Mutational analysis of a nanobody against a Burkholderia GYD domain protein

A tyrosine on one strand of the GYD domain-containing protein from Burkholderia offered a binder both an aromatic ring and a backbone hydrogen bond. Together with neighbouring strands and helices, it formed the target site for the nanobody (VHH) examined here. All structures and binding effects were model predictions, and experiments might show otherwise.

Target sequence: MPTFVMLTRLSPDAVRTPEKLAELEHHAVHRLQKTCGQIEWLHNFALMGPHDYLDIFTAPDLDTAFRVSASMRTLGHASVEVFPAVEWKAFKALVASLD

Starting nanobody: QVKLQQSGGGLVQPGGSLRLSCAASESISNVLGLGWYRQAPGNQRELVATIDERGGLDYADSVKGRFTISRDNAKNTVYLQMNNLEPGDTAVYYCNLFTSGAVLRFRLYWGQGTQVTVSS

Predicted structure:
Amino acid sequence: MPTFVMLTRLSPDAVRTPEKLAELEHHAVHRLQKTCGQIEWLHNFALMGPHDYLDIFTAPDLDTAFRVSASMRTLGHASVEVFPAVEWKAFKALVASLD
Amino acid sequence: QVKLQQSGGGLVQPGGSLRLSCAASESISNVLGLGWYRQAPGNQRELVATIDERGGLDYADSVKGRFTISRDNAKNTVYLQMNNLEPGDTAVYYCNLFTSGAVLRFRLYWGQGTQVTVSS
């Protein structure tokens, strides 16, 4: 399955009210429950840079990866960037095949 | 680290019933979500039934009225009661749960899978 790298940046307002955060997390989990069967989470990291979270996952296709991104982005309190990725070994094999 | 141990399953005839169990190594009282999913050969793992943190239930259309998800917080166990089984229900069934991590960050854990086979 294709690999994706996801970077998440929380808005400053994401934690201002505990009840607001609980409502956002309720919606996020509900959305992810519908898609998570097709996803394998390989790594989940907290970051020290301008992004808050780095998540690495596999999904069967672009539609599924987009559903993951949209599930978080459309809540309005986080920005999410998703990148298709390949492991270095797979990239080297691809480059070798170009010859 | 939450570990999920599944039990139940097996071979049944059409119209039969089974109850799947999924025991967690930690309390499930405060989890954000519990679910059952299934995967038939050559298919993706699909949602069967879920419980959210507010007790809301959701079912796949193909199992409504026949399957019931439930939980027993005292035993840290989630169940799937499957009635009136059909050959199309043949799959490996997986339980999962979501726990809170950080702000808008969740931890997802899966059980090991349990085979259910419905054949005459």
């Amino acid at each position: 399955m294709p690999t994706f790298v996801m970077l998440t940046r929380l808005s400053p307002d994401a934690v201002r009210t505990p009840e607001k955060l609980a409502e956002l997390e309720h919606h996020a989990v509900h959305r992810l429950q519908k898609t998570c069967g097709q996803i394998e989470w390989l790594h989940n990291f907290a970051l020290m840079g301008p992004h808050d979270y780095l998540d690495i996952f596999t999904a069967p296709d672009l539609d599924t990866a987009f559903r993951v991104s949209a599930s978080m982005r459309t809540l309005g309190h986080a920005s999410v960037e998703v990148f298709p990725a390949v492991e270095w070994k797979a990239f080297k094999a691809l480059v070798a095949s170009l010859d | 680290q939450v570990k999920l141990q599944q039990s139940g399953g097996g071979l049944v005839q059409p119209g039969g019933s089974l109850r799947l169990s999924c025991a967690a190594s930690e309390s499930i009282s405060n989890v954000l979500g519990l679910g059952w999913y299934r995967q038939a050969p050559g298919n993706q793992r699909e949602l069967v039934a879920t419980i959210d943190e507010r007790g809301g239930l959701d079912y796949a259309d193909s199992v409504k009225g026949r399957f019931t998800i439930s939980r027993d917080n005292a035993k840290n166990t989630v169940y799937l009661q499957m009635n009136n089984l059909e050959p199309g229900d043949t799959a490996v069934y997986y339980c999962n749960l979501f726990t809170s991590g950080a702000v808008l960050r969740f931890r997802l854990y899966w059980g090991q899978g349990t085979q259910v086979t419905v054949s005459s």

Residues were numbered sequentially along each chain, without an antibody scheme. In the starting model, the binder's CDR3 met that tyrosine, Tyr53, and laid Phe98, Leu104 and Phe106 along the target helix bearing Glu25 and Val29. CDR2 engaged target Glu23 and His26, while CDR1 and the framework bonded to target Gln33. Each mutant was made from the running best, initially this design.

(1) As for Asn96Pro, the binder ended up with worse predicted binding. Asn96, at the base of CDR3, had only grazed target Cys36, and proline made no lasting contact. So small a loss hardly explained the result; proline, which restricts the backbone and lacks an amide hydrogen, may have disturbed the footing of the loop.

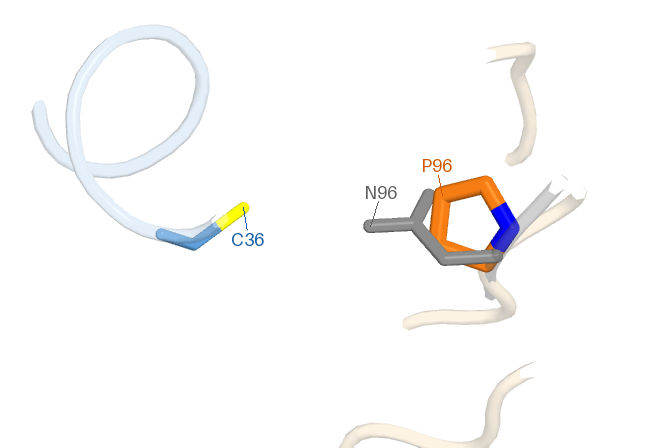
Asn96Pro beside target Cys36, with the old side chain in gray, the new one in orange and the target in blue. Only one of the repeated predictions is pictured each time, with dashes for its possible hydrogen bonds; the description keeps to bonds found in a majority of the models.

(2) The Glu53Asp/Arg105Asn mutant was assessed next, and its modelled binding was on par with that of the running best. In CDR2, the shorter acid kept the hydrogen bond to target His26. In CDR3, Asn105 stayed against target Tyr53 but traded a bond to the Phe45 backbone for one to Asp55, possibly an even exchange. Neither mutation was retained.

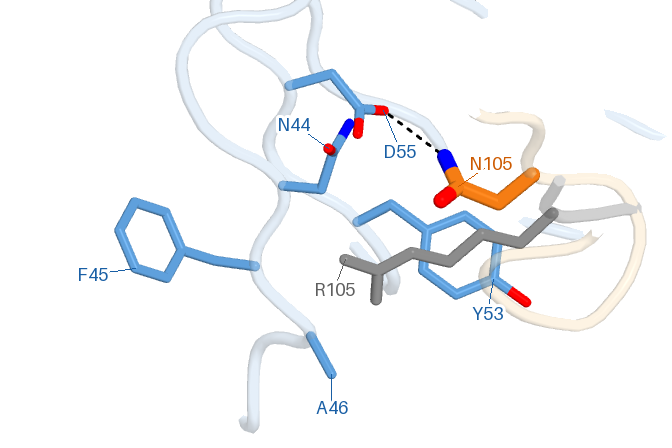
Arg105Asn among target Asn44, Phe45, Tyr53 and Asp55.

(3) Carrying Leu34Ile/Phe106Lys, the binder was predicted to be impaired in binding. Ile34 in CDR1 preserved the backbone bond to target Gln33. Phe106, however, had covered target Glu25, Ala28, Val29 and Leu32, whereas lysine merely brushed Trp41, Leu42 and Asn44, and the binder shifted position. A charged side chain was probably a poor substitute on this largely nonpolar helical face.

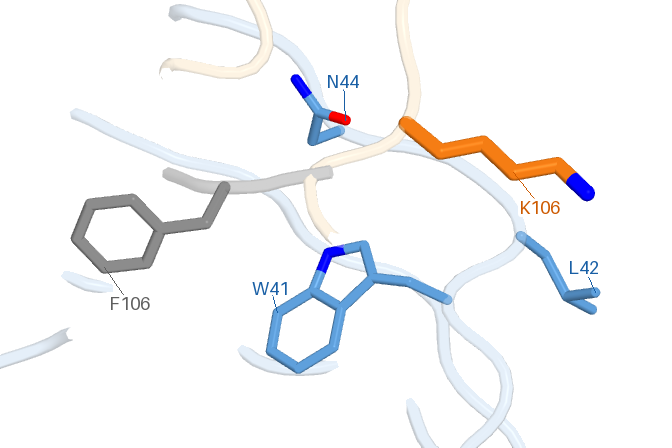
Phe106Lys near target Trp41, Leu42 and Asn44, with the old binder laid onto the new pose.

(4) Asn96Tyr/Ala102Leu was then considered. Relative to the running best, computed affinity was neither raised nor lowered. Tyr96 reached target Gln33 and hydrogen-bonded to it, and framework Tyr37 gained bonds to the target backbone, while Leu102 in CDR3 rested on target Tyr53 as alanine had. The added contacts brought no evident benefit, and the mutant was set aside.

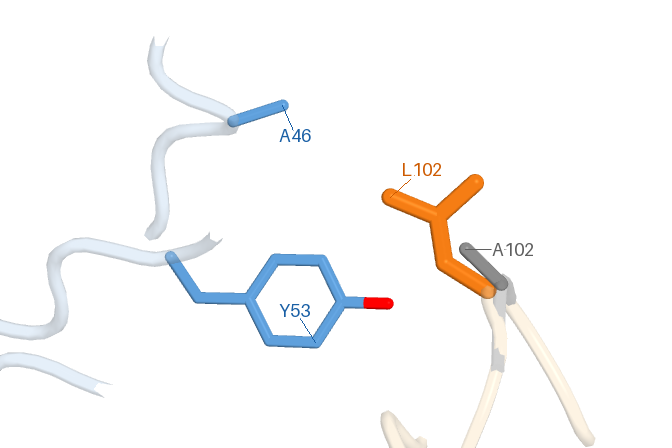
Ala102Leu beside target Ala46 and Tyr53.

(5) Arg54Tyr/Val103Pro left the predicted hold on the target about as it was. Tyr54 in CDR2 remained against target His26 but could not reproduce the salt bridge to Glu23. Pro103 in CDR3 kept target Leu21 and the backbone bond to Tyr53, losing Leu10 and Val15. The mutations might each have been neutral or might have offset one another, and the starting design remained the running best.

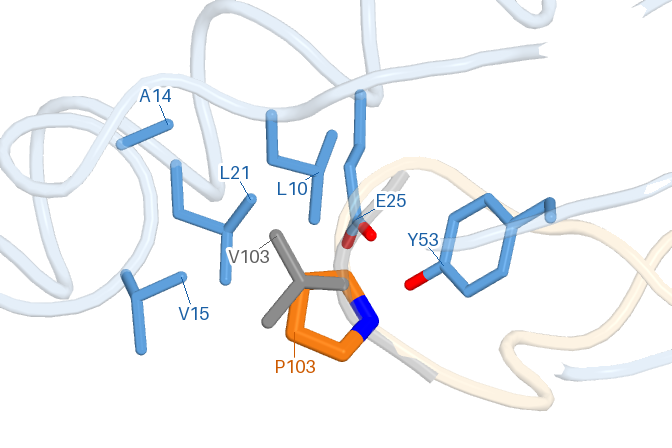
Val103Pro among target Leu10, Val15, Leu21 and Tyr53.

(6) As for Phe98Tyr/Arg105Trp, modelled binding ended up far worse. Tyr98 lost touch with target Cys36. Trp105 reached target Met72 and bonded to Asp55 but gave up the Phe45 backbone, and neighbouring Leu104 lost its backbone bond to target Glu25. Either a hydroxyl in nonpolar surroundings or a bulky indole displacing the loop could have been responsible.

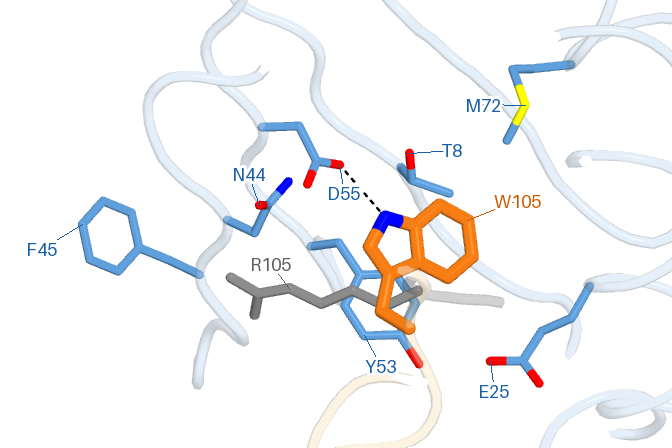
Arg105Trp among target Phe45, Tyr53, Asp55 and Met72.

(7) Carrying Asp52Glu/Phe106Tyr, the binder fell below the running best in predicted binding. The longer Glu52 in CDR2 gained a hydrogen bond to target His26, but binder Glu53 lost its own. Tyr106 kept target Ala28, Val29 and Leu32 while losing Glu25. Added polarity may have suited this position poorly, although the CDR2 rearrangement could equally have contributed.

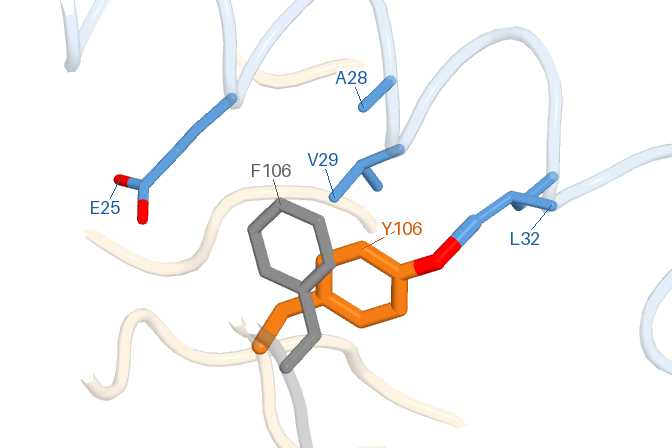
Phe106Tyr against target Glu25, Ala28, Val29 and Leu32.

(8) Next came Val103Pro/Arg105Gln. Expected affinity was raised, and this mutant became the running best. Pro103 lay against target Val15 and Leu21 and kept the backbone bond to Tyr53. Gln105 hydrogen-bonded to both the target's Phe45 backbone and Asp55, where arginine, asparagine and tryptophan had each reached one or the other. Binder Phe106 also gained target Met72 and a backbone bond to Asn44. Glutamine's length and amide plausibly suited this polar stretch, though proline may have helped by stiffening the loop.

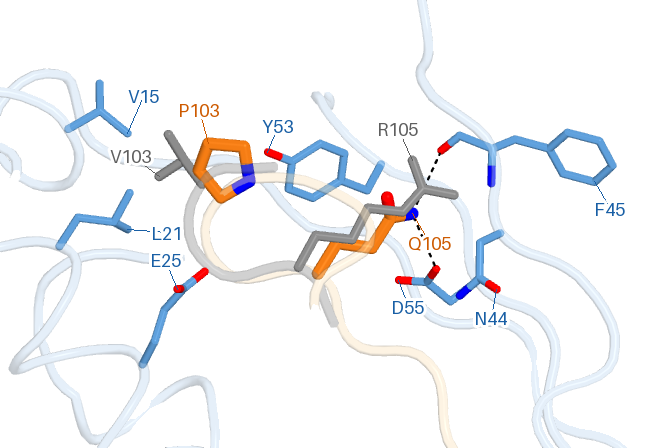
Arg105Gln and Val103Pro with target Val15, Leu21, Phe45, Tyr53 and Asp55.

(9) Gly33Trp left the computed hold on the target essentially unchanged. Glycine in CDR1 had scarcely reached target Val29 and Gln33, whereas the indole lay against both and against His30. Binder Leu34, however, lost its backbone bond to target Gln33, and framework Leu47 parted from target Lys34. Gains and losses apparently balanced, and glycine was kept.

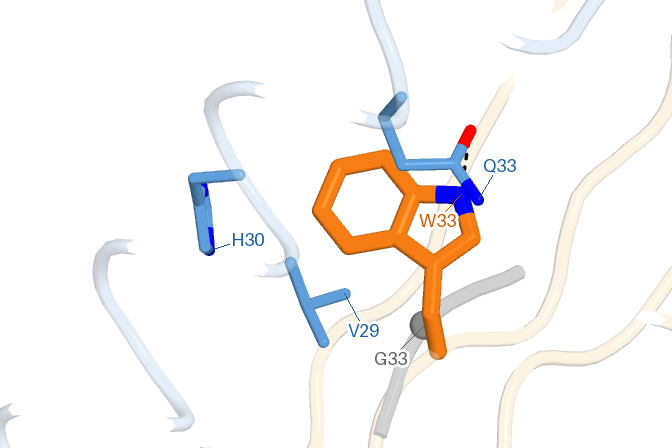
Gly33Trp beside target Val29, His30 and Gln33.

(10) For the Phe98Ser/Pro103Phe mutant, predicted binding was far weaker than that of the running best. The binder could not be placed reliably, so no new contacts could be read. Serine removed the ring that had covered target Val29, Leu32, Gln33 and Cys36, and phenylalanine may have been too large beside target Val15 and Leu21; the two effects could not be separated.

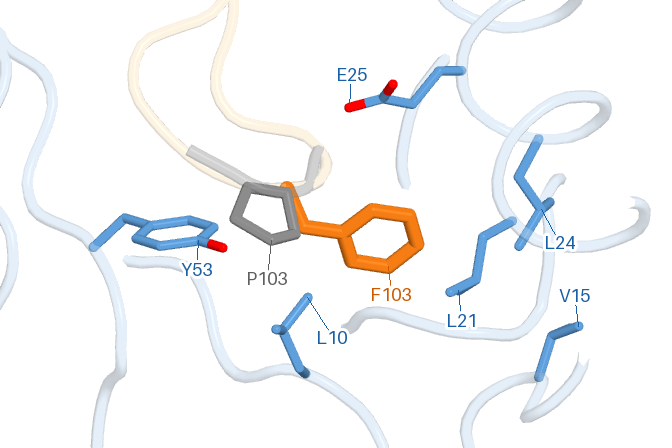
Pro103Phe with target Leu10, Val15, Leu21 and Tyr53.

(11) As for Ala102Tyr, the binder was predicted to end up binding worse. Tyrosine added target Ala46 to the existing contact with Tyr53, yet binder Leu34 lost its backbone bond to target Gln33. That bond had also been lost with Gly33Trp at no net cost, so the contacts did not fully explain the decline. Since leucine had been tolerated here in a double mutant, the rigid ring may have been harder to accommodate.

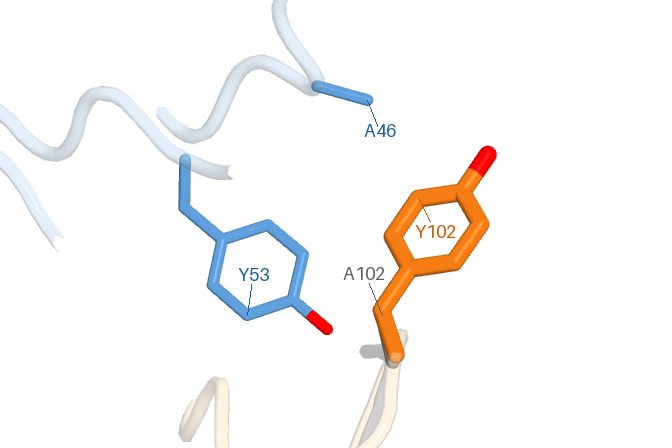
Ala102Tyr beside target Ala46 and Tyr53.

(12) The Phe98Trp mutant was assessed next, and its modelled binding was stronger than that of the running best. The indole kept phenylalanine's contacts with target Val29, Leu32, Gln33 and Cys36 and extended to Trp41 on a strand. The gain belonged to this mutation alone, probably because the larger ring filled more of the nonpolar space between helix and strand. Trp98 was carried forward.

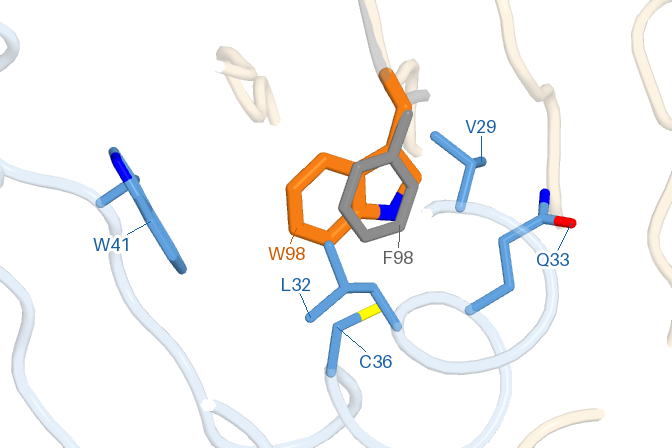
Phe98Trp among target Val29, Leu32, Gln33, Cys36 and Trp41.

(13) Carrying Leu104Ala/Phe106Leu, the binder was impaired in computed binding. Ala104 retained the backbone bond to target Glu25 but no longer rested on Leu10, Leu24 or Glu25. Leu106 lost target Ala28 and Leu32, and binder Pro103 came away from target Val15 and Leu21. Shrinking both side chains presumably left this hydrophobic surface underfilled.

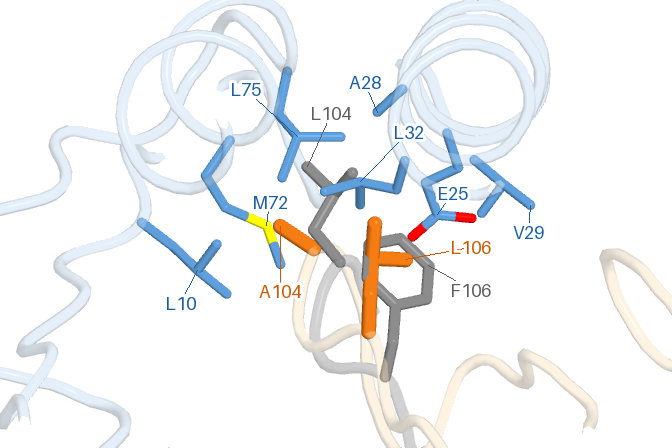
Phe106Leu and Leu104Ala with target Leu10, Glu25, Ala28, Val29, Leu32 and Met72.

(14) Asp58Asn/Leu104Phe was then considered. Relative to the running best, predicted affinity was lowered. Neutral Asn58 in CDR2 forfeited a salt bridge to target Lys34. Phe104 added target Leu21 and His77 to leucine's contacts, while binder Phe106 lost its backbone bond to target Asn44. The wider packing either failed to repay the lost charge pair or itself strained the loop.

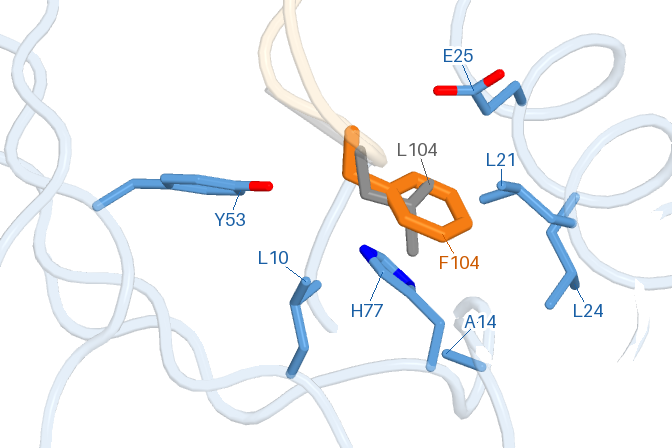
Leu104Phe among target Leu10, Leu21, Leu24, Glu25 and His77.

(15) Leu34Met/Leu108Ser left the predicted hold on the target tighter, and both mutations were carried forward. Met34 kept the backbone bond to target Gln33. Late in CDR3, Ser108 exchanged leucine's contact with target Ile39 for a hydrogen bond to Trp41. Binder Trp98 took up target Ile39, binder Leu104 reached target Leu21 and binder Arg107 settled against target Trp41, although some contacts elsewhere lapsed. A closer fit around Trp41 was a plausible cause, but neither mutation was tested alone.

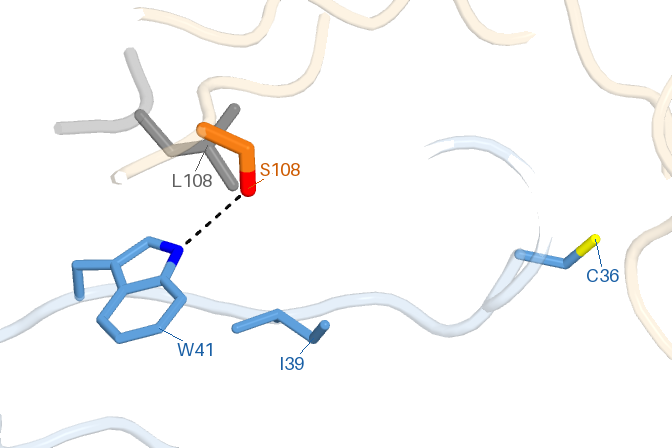
Leu108Ser beside target Cys36, Ile39 and Trp41.

(16) As for Leu104Val, expected binding ended up far worse. Leucine had nestled among target Leu10, Leu21, Leu24 and Glu25, and with valine no dependable arrangement of the complex emerged. Valine is shorter and branches next to the backbone, which suggested that this position needed leucine's reach and shape as well as its hydrophobicity.

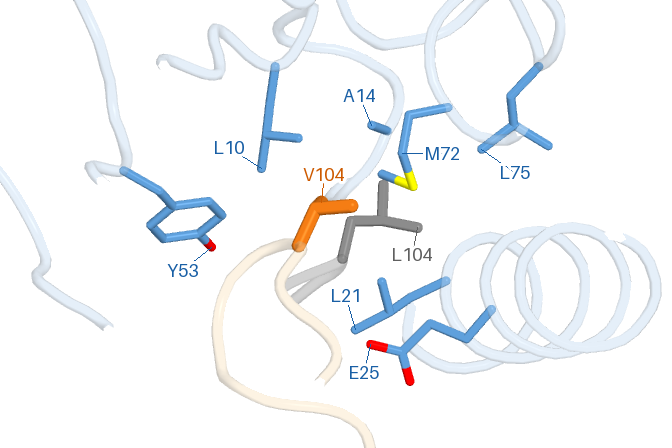
Leu104Val laid onto the earlier design's pose, with target Leu10, Leu21, Glu25 and Tyr53.

(17) When the Gly33Phe mutant was assessed, its computed binding was far weaker than that of the running best. The ring met target Val29 and Cys36, while binder Met34 lost its bond to target Gln33, and binder Leu104 and Arg107 parted from target Leu21 and Trp41, respectively. Size alone could not explain this, as tryptophan had been tolerated earlier. The Trp98 and Met34 acquired since then may have left less room for a ring.

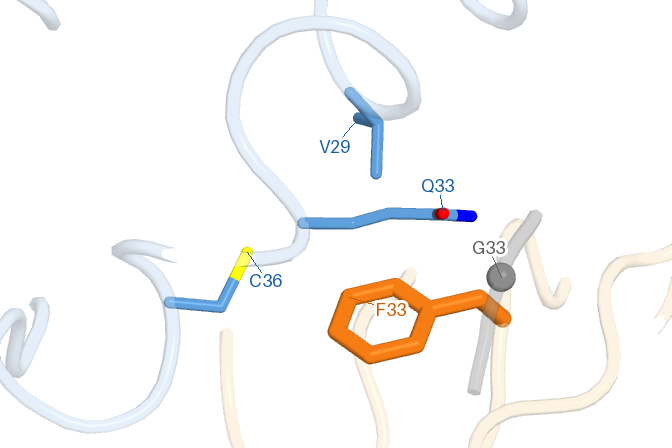
Gly33Phe beside target Val29, Gln33 and Cys36.

(18) Carrying Arg54Lys/Pro103Ile, the binder was greatly impaired in predicted binding. Lys54 kept the positive charge but not the salt bridge to target Glu23. Ile103 touched target Leu10 in place of Val15, and binder Ser100 and Leu104 lost, respectively, a hydrogen bond and packing with target Glu25. Because the salt bridge had been lost without net harm in Arg54Tyr/Val103Pro, a disturbed CDR3 seemed the likelier cause, though this was not isolated.

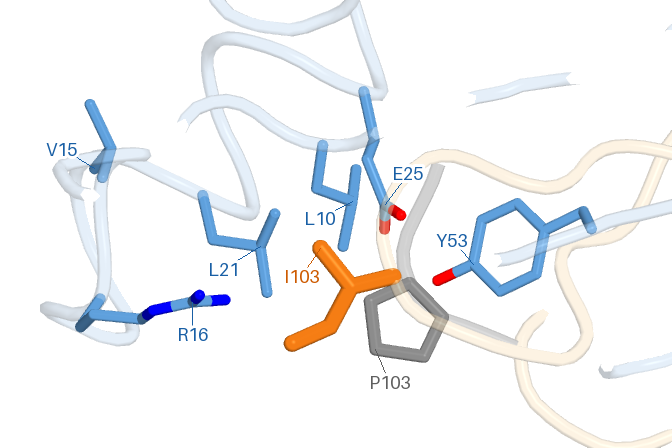
Pro103Ile among target Leu10, Val15, Leu21, Glu25 and Tyr53.

The best design overall was the fifteenth mutant, which differed from the start by Leu34Met/Phe98Trp/Val103Pro/Arg105Gln/Leu108Ser. It was predicted to bind far better than the starting nanobody, and its interface was modelled with confidence.

Final sequence: QVKLQQSGGGLVQPGGSLRLSCAASESISNVLGMGWYRQAPGNQRELVATIDERGGLDYADSVKGRFTISRDNAKNTVYLQMNNLEPGDTAVYYCNLWTSGAPLQFRSYWGQGTQVTVSS

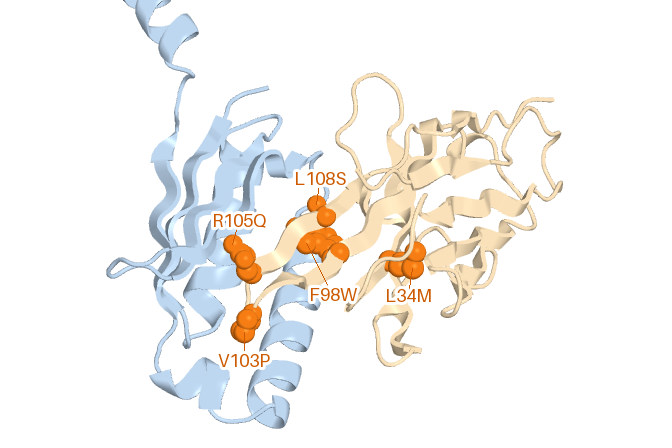
The final complex, with the target in pale blue, the binder in pale orange and the side chains that differ from the start as orange spheres.

Taken together, the predictions favored an interface carried by CDR3, with well-fitted hydrophobic side chains against the target's helices and polar ones against its strands. The hydrophobic part called for tryptophan at binder position 98, spanning target Val29 to Trp41; leucine at 104, among target Leu10, Leu21 and Leu24; and phenylalanine at 106, over target Ala28, Val29 and Leu32. The polar part favored glutamine at 105, bridging target Phe45 and Asp55, and serine at 108, bonded to target Trp41, although these gains were seen only alongside Pro103 and Met34, respectively. Polar and charged CDR2 residues supported the interface at target Glu23 and His26.

The predictions disfavored proline at binder position 96, tyrosine at 102, valine at 104 and, in the final background, phenylalanine at 33. Double mutants that made 98 or 106 smaller or more polar, resized 104 or put a bulky residue at 103 or 105 also fared poorly. Extra contacts often brought no predicted gain, and the one enlargement that helped by itself, Phe98Trp, extended a hydrophobic contact while preserving those already in place.